Client: What surface does this minibinder cover on its target, the Phytoplasma ribosomal RNA small subunit methyltransferase A?

The target sequence is: MIKNEQHVFKKKYGQNFLNNSKILNLIVESAGISNKNIVEIGPGKGALTKLLVLKAKNILAYEIDFTLKKFLFFPKYCNIHIIYDNFLKRDIEKDFKQYFGSAQEEVVLVGNLPYHIVSAVLFKIFTISQIKSFTIMLQKELACRILSDPFVKNYNSLSVICQSLAIIDVIKIVKKTNFYPRPKVDGMVLKFTKKQFSLREENFLYNVFFKFLKIAFKQKRKQLINNFQDYLNISKSEIISFFVKYRIPLNIRAEEINILELQKIAKLFWSYFQR

The starting binder is: MKEELIKFAKDIIKDNSESENFKSDFKEFLSINVKGLTFSEKLTVFFGFYFATEEQQKKIIKKLKELNK

Here is the predicted structure of the unmutated complex.
């Protein structure tokens, strides 16, 4: 049989369905879903969902395309609930309480994320304390941006934020030929393991480091001194004195500085200017 | 009072989902230290600010000032 089941593909949802069983099993194994409460974003036709129902404690899936309901029918399983709605619009704490029965139990997330909403979805996931790890497939170019090191063209504040908040493992580069319909670019499966922070570290990240990042990456190709001058009420001579004292190159740009050095500079900066 | 701030930030993330990059920048938000929020709530406020319009940023700042006093 050459023909597969028909579905009207909607480009507004970015629908490209993965059906390679080896890759699907690798995602399940890497995510660590056995006897865990699972969130699935974008189950599509349920290719991954079919593997999840066999191993997960409970599954809560979010599917924006209601027309996929005919493929997401699991009558023999009582451990799955599918919400036909946008994940970004949901009250996740309320959904977890209703469908998992507990607001404190660990949740593992899996998903295939369309390019245009990935940043918002990532940031929402980071705000959900019960989600300790998540394994997502995204377009390779965006994954490479998230993984970027200094001096890589795509290194930006998203790269720094994601790498500061999580350990990120590349699970698989997924060639575009594994999707139907075929997308223009390859995919990549990333596993994020959220870092655990002390109260002191949390305070540093929020009150010092993330504020520093907004200044430093305002124009990432602009000298760091000039970004500080533009956005703080501090004279250029005072900023230069700080850079000289701590032997920071006067011409350095944020895109040239690794995350550990950015954190070090941020800490020194806040202490020096008594923030 | 913090519940109103957190709900507002969540609504911004929800409503402005097509923002692709770190966009927000202004001095007043950078100078406000916030007490009494969990780390998840702090991230929610920061990410809400990330997606916020200028008007929404002003509202976040107003709510943060109210929370501190």
């Amino acid at each position: 049989m050459i023909k597969n089941e028909q579905h009207v593909f909607k480009k507004k949802y970015g629908q490209n369905f993965l059906n390679n069983s080896k890759i699907l099993n690798l995602i399940v194994e890497s995510a660590g879903i056995s006897n865990k409460n699972i969130v699935e974003i974008g189950p599509g036709k349920g290719a991954l969902t079919k593997l999840l129902v066999l191993k997960a404690k409970n599954i809560l899936a979010y599917e924006i395309d209601f027309t996929l309901k005919k493929f997401l029918f699991f009558p023999k399983y009582c451990n799955i609930h599918i919400i036909y709605d946008n994940f970004l619009k949901r009250d996740i704490e309320k959904d977890f309480k209703q469908y998992f029965g507990s607001a404190q139990e660990e949740v593992v997330l899996v998903g295939n994320l369309p390019y245009h909403i990935v940043s918002a979805v990532l940031f929402k996931i980071f705000t959900i304390s019960q989600i300790k790890s998540f394994t997502i497939m995204l377009q390779k170019e965006l994954a490479c941006r998230i993984l970027s090191d200094p001096f890589v063209k795509n290194y930006n504040s998203l790269s720094v934020i994601c790498q500061s908040l999580a350990i990120i493992d590349v699970i698989k580069i997924v060639k575009k030929t594994n999707f139907y319909p075929r997308p223009k670019v390859d995919g990549m499966v990333l596993k994020f393991t959220k870092k655990q922070f002390s109260l002191r570290e949390e305070n540093f990240l929020y009150n010092v480091f993330f504020k520093f990042l907004k200044i430093a990456f305002k124009q990432k190709r602009k000298q760091l001194i000039n970004n500080f001058q533009d956005y703080l009420n501090i004279s250029k001579s005072e900023i230069i004195s700080f850079f000289v004292k701590y032997r920071i190159p006067l011409n350095i740009r944020a895109e040239e500085i690794n995350i550990l050095e950015l954190q070090k500079i941020a800490k020194l900066f806040w202490s020096y200017f008594q923030r | 009072m913090k519940e109103e701030l957190i709900k507002f930030a969540k609504d911004i993330i929800k409503d402005n989902s097509e923002s692709e990059n770190f966009k927000s920048d202004f001095k007043e938000f950078l100078s406000i230290n916030v007490k009494g929020l969990t780390f998840s709530e702090k991230l929610t406020v920061f990410f809400g600010f990330y997606f916020a319009t200028e008007e929404q940023q002003k509202k976040i700042i107003k709510k943060l000032k109210e929370l501190n006093k």

Consultant: It covers a mostly helical surface, with aromatic and aliphatic side chains alongside several lysines. The structures are computed, and each change in binding reflects how a prediction rates that variant's interface, with nothing measured.

Client: Take the best design so far as the parent sequence at each step. What comes of F22->S in a loop with F51->I in helix 3?

Consultant: Predicted binding is about the same, so neither mutation is kept. Serine gives up the ring's contacts with target S157 and K214, while isoleucine keeps target F123 but loses S119 and A120. New contacts from binder N16 and Y50 may compensate.

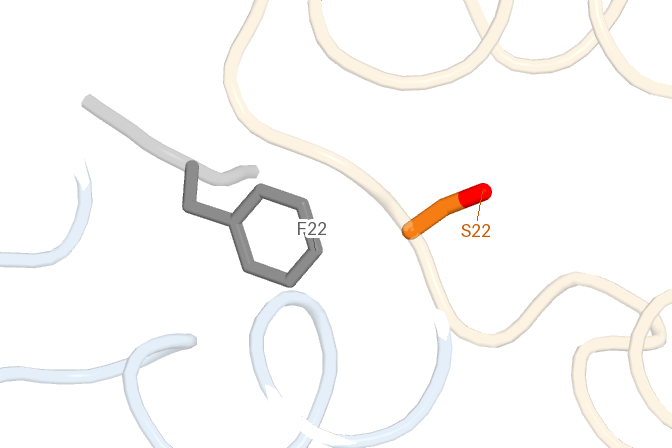
F22->S, with the old binder laid onto the new pose; close-ups show old side chains in gray, new ones in orange and any target residues in blue. The close-ups each come from a single predicted structure, whose polar contacts are dashed; the description keeps to bonds found in a majority of the models.

Client: And S31->N, in helix 2?

Consultant: Again the expected binding is essentially unchanged, and the parent sequence stays. The serine has no steady partner, and asparagine only grazes target Q274.

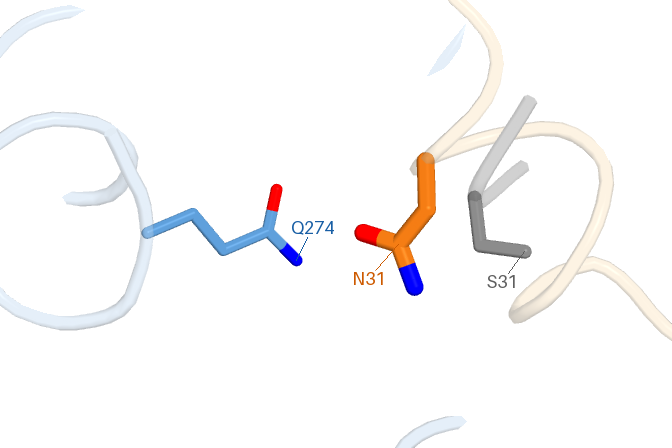
S31->N beside target Q274.

Client: What about K42->M and F47->Y, both in helix 3?

Consultant: That variant is expected to be a much weaker binder and is dropped. In the parent sequence, K42 lies against target Y206, and F47 nestles among target F123, F126, T127 and I161. A hydroxyl may be unwelcome in that greasy site, but the variant cannot be placed reliably, and either mutation could be responsible.

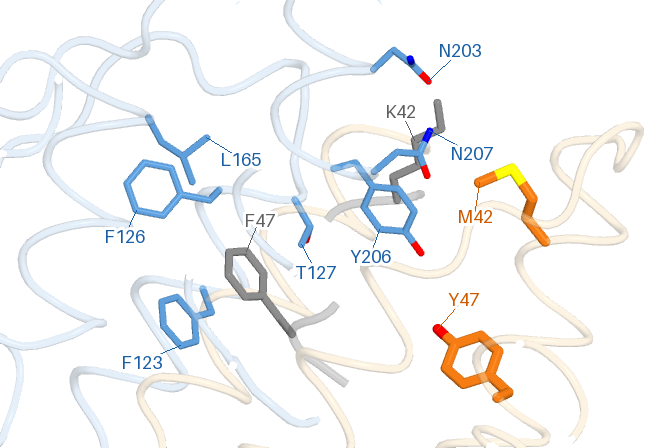
K42->M and F47->Y laid onto the parent sequence's pose, with target F123, F126, T127 and Y206.

Client: How does D25->V in a loop fare with T44->Q in helix 3?

Consultant: A weaker binder is expected, so both are left behind. Binder D25 has no consistent contact, and T44 only brushes target T127. With the variant's placement uncertain, the contacts do not explain the loss.

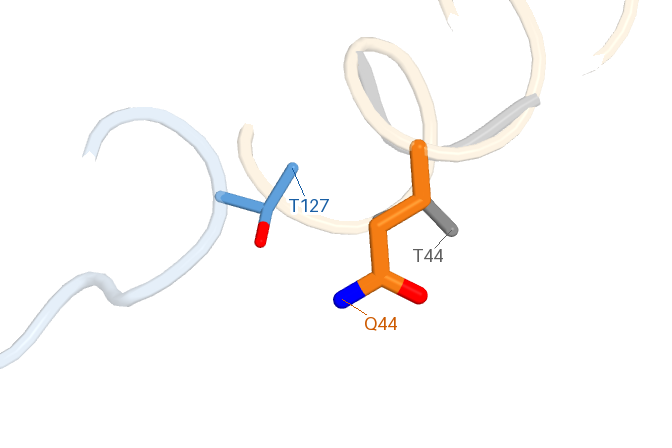
T44->Q beside target T127.

Client: What does F47->D do alone?

Consultant: It is expected to make a far weaker binder, and F47 stays. No dependable pose emerges, but aspartate would put a charge where the ring meets target F123, F126 and I161. Burying it without a partner is probably costly.

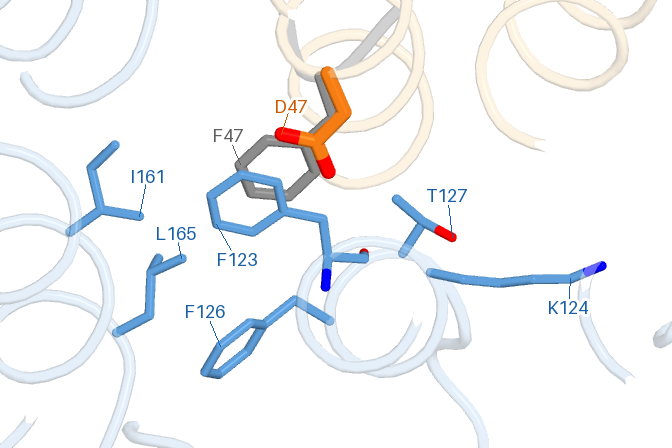
F47->D laid onto the parent sequence's pose, among target F123, F126, T127 and I161.

Client: And F51->K, in helix 3?

Consultant: This is expected to be a much stronger binder, and it becomes the parent sequence. The ring touches target S119, A120 and F123, whereas lysine keeps only F123, and binder Y50 gains contact with target K214. Lysine may suit this spot by resting its carbon chain on F123 while its charge stays in water, though the contacts hardly explain so large a gain.

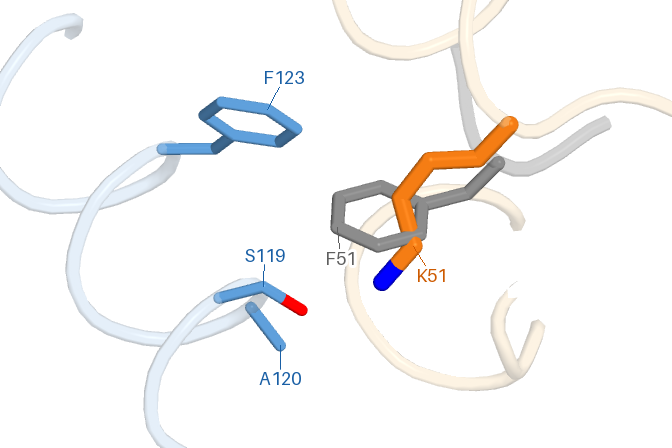
F51->K with target S119, A120 and F123.

Client: The next step combines K27->H in helix 2, I32->Q in a loop, and F39->K and K42->Y in helix 3. What happens?

Consultant: The prediction is a far weaker binder, so none carries forward. In the parent sequence, K27, the I32 backbone and K42 hydrogen-bond to the target's N233 backbone, K211 and N203, respectively. Binder F39 sits against target L165, F197, E202 and L205. Lysine plausibly suits that largely nonpolar patch poorly, but the new pose is uncertain and no mutation can be singled out.

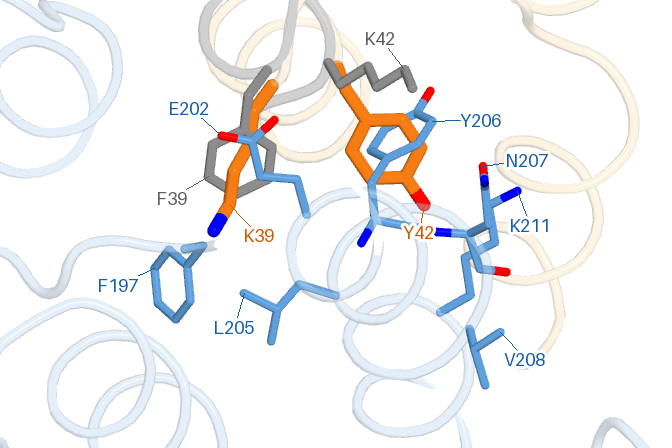
F39->K and K42->Y laid onto the parent sequence's pose, near target F197, E202, L205 and Y206.

Client: What about T44->H by itself?

Consultant: It is expected to be a much weaker binder and is set aside. Where threonine skims target T127, histidine presses against it and forms a hydrogen bond, and binder K51 gains one to target S119. These contacts leave the loss unexplained: added bonds need not improve a design.

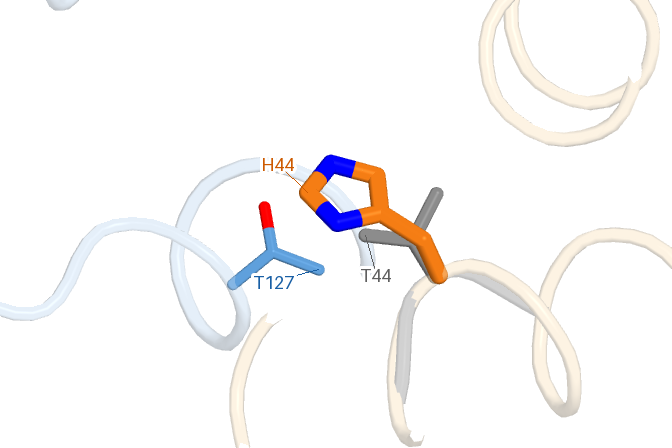
T44->H beside target T127.

Client: And T44->I with Y50->E, also in helix 3?

Consultant: Expect a far weaker binder, leaving the parent sequence as it is. Binder Y50 lies against target F123 and K214 and hydrogen-bonds to S157, a dual role that glutamate probably cannot fill. However, the variant has no trustworthy pose, and replacing T44 may contribute too.

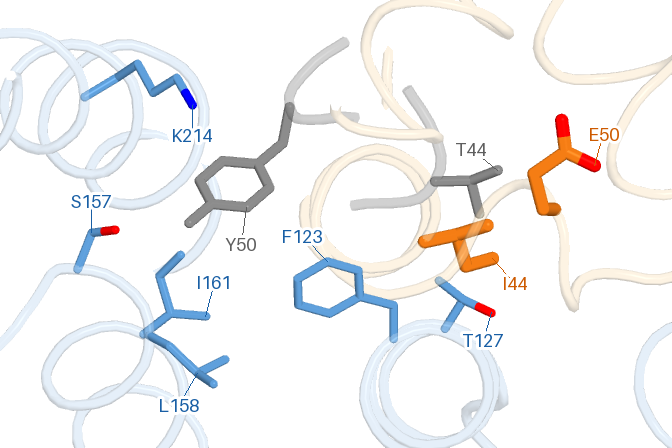
T44->I and Y50->E laid onto the parent sequence's pose, with target F123, T127, S157 and K214.

Client: How does F47->V do?

Consultant: It too is expected to be a much weaker binder and is discarded. Its placement is unresolved, but valine is probably too short to reach across target F123, F126, T127 and I161 as the ring does. Together with the aspartate and tyrosine variants, this suggests that the site needs both bulk and a nonpolar surface.

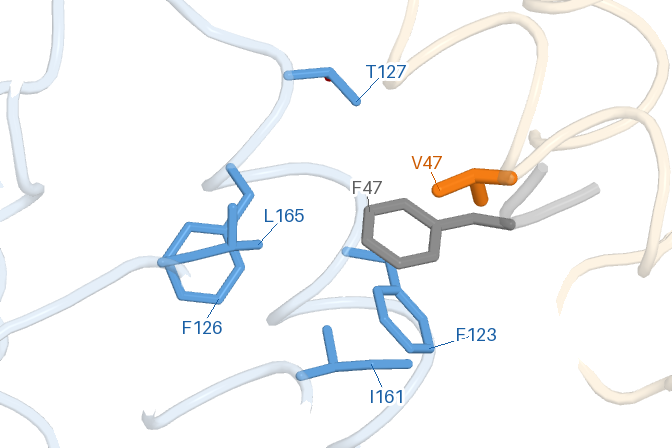
F47->V among target F123, F126, T127 and I161.

Client: What follows from K14->A in helix 1, S17->A and N33->E in loops, and K42->R in helix 3?

Consultant: Together they are expected to give a stronger binder, the new parent sequence. Binder A14 keeps target L88 and loses K89, perhaps easing repulsion between lysines. Binder A17 gains a nonpolar contact with target I117, and K51 a hydrogen bond to target S119. Like their predecessors, E33 grazes target N207, while R42 bonds to target N203 and leans on Y206. The credit belongs to the group.

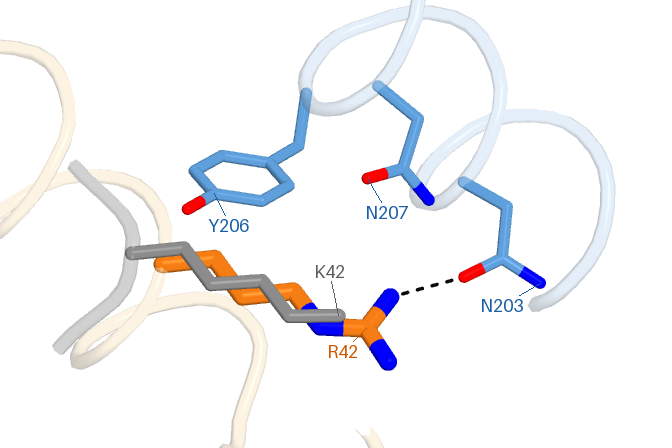
K42->R with target N203, Y206 and N207.

Client: What about I13->Y in helix 1 with F26->N in a loop?

Consultant: That pair is expected to yield a weaker binder and is not kept. Binder position 13 shifts from target A120 to K124, and position 26 lets go of target K214 and I215. Elsewhere, binder D25 gains a salt bridge to target K214, and K27 a hydrogen bond to the target's D230 backbone. Binder L30 and R42 lose target W270 and N203, respectively.

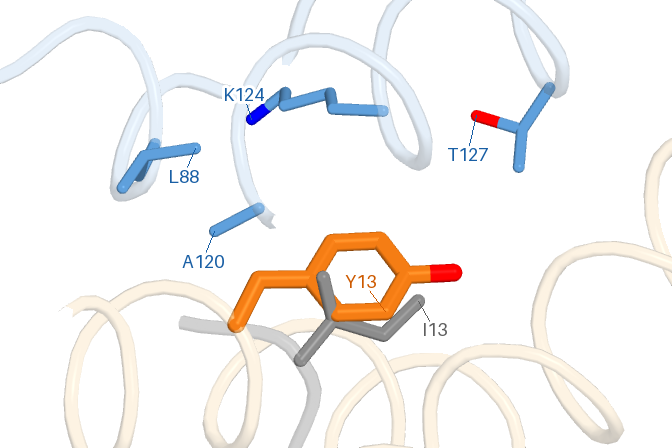
I13->Y with target L88, A120, K124 and T127.

Client: And the loop mutations F22->Q and F26->N together?

Consultant: This variant is expected to be a stronger binder and becomes the parent sequence. Binder F22 only skims target K218, whereas Q22 makes a backbone hydrogen bond to it. The previous step's changes at binder positions 25, 26, 27, 30 and 42 recur, and V34 meets target Y206. A polar loop may suit these target lysines. Since both steps share F26->N, their difference points to I13->Y hurting, F22->Q helping, or both.

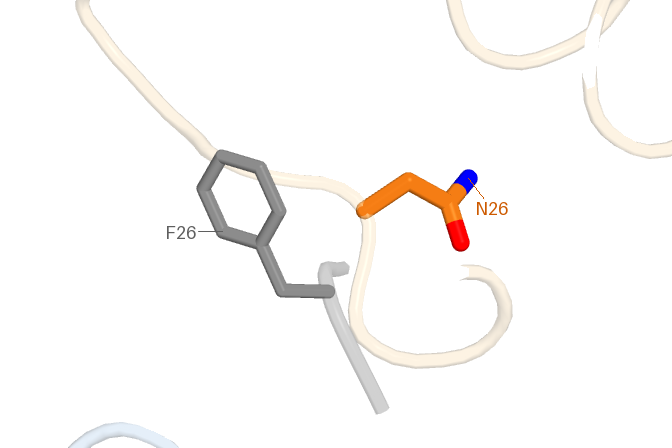
F26->N, with the old binder laid onto the new pose.

Client: What does F46->R do in helix 3?

Consultant: A weaker binder is expected, so F46 stays. Arginine retains target Y206 and F210 but loses I161 and K214. Despite new contacts from binder A14, N21 and Q22, the D25 bridge to target K214 and the Y50 bond to target S157 disappear. A positive charge probably fits poorly on a hydrophobic patch beside a lysine.

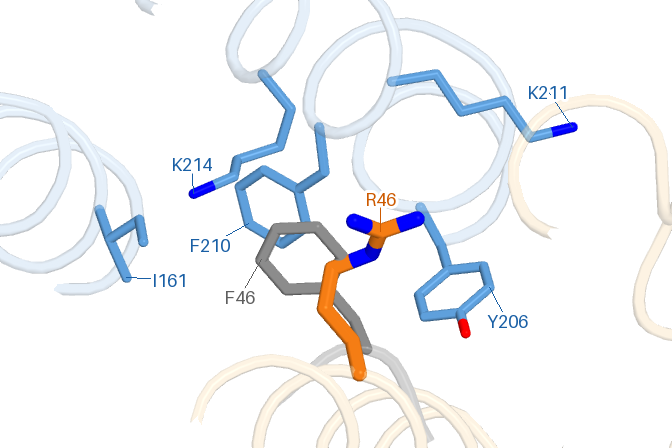
F46->R with target I161, Y206, F210 and K214.

Client: Which design ranks best overall?

Consultant: The one carrying K14->A, S17->A, F22->Q, F26->N, N33->E, K42->R and F51->K, which is expected to be a much stronger binder than the start.

Its sequence is: MKEELIKFAKDIIADNAESENQKSDNKEFLSIEVKGLTFSERLTVFFGFYKATEEQQKKIIKKLKELNK

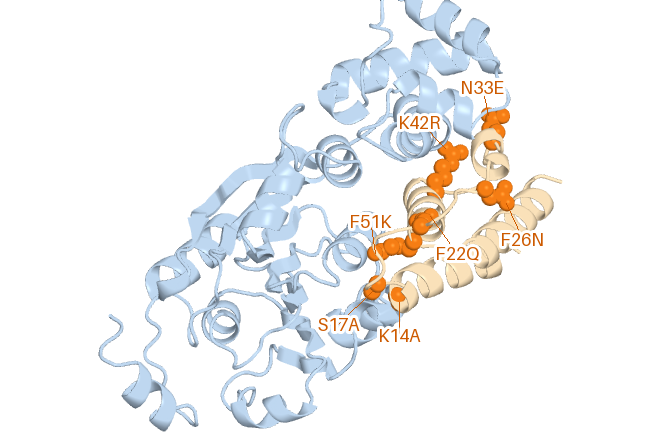
The final complex, with the target in pale blue, the binder in pale orange and side chains that differ from the start as orange spheres.

Client: So what does this target want from a binder?

Consultant: The predictions favor a hydrophobic face on helix 3, with phenylalanine at 47 against target F123 and F126, and at 46 against target Y206 and F210. Binder F39, L43 and Y50 complete that face, though no step isolates them. Around it, they favor lysine at 51, threonine at 44 and a long basic side chain at 42. With less certainty, since the mutations come in groups, they favor isoleucine at 13, alanines at 14 and 17, and a polar loop facing target K214 and K218. They argue against shrinking position 47, putting histidine at 44, or bringing charge into positions 46 and 47.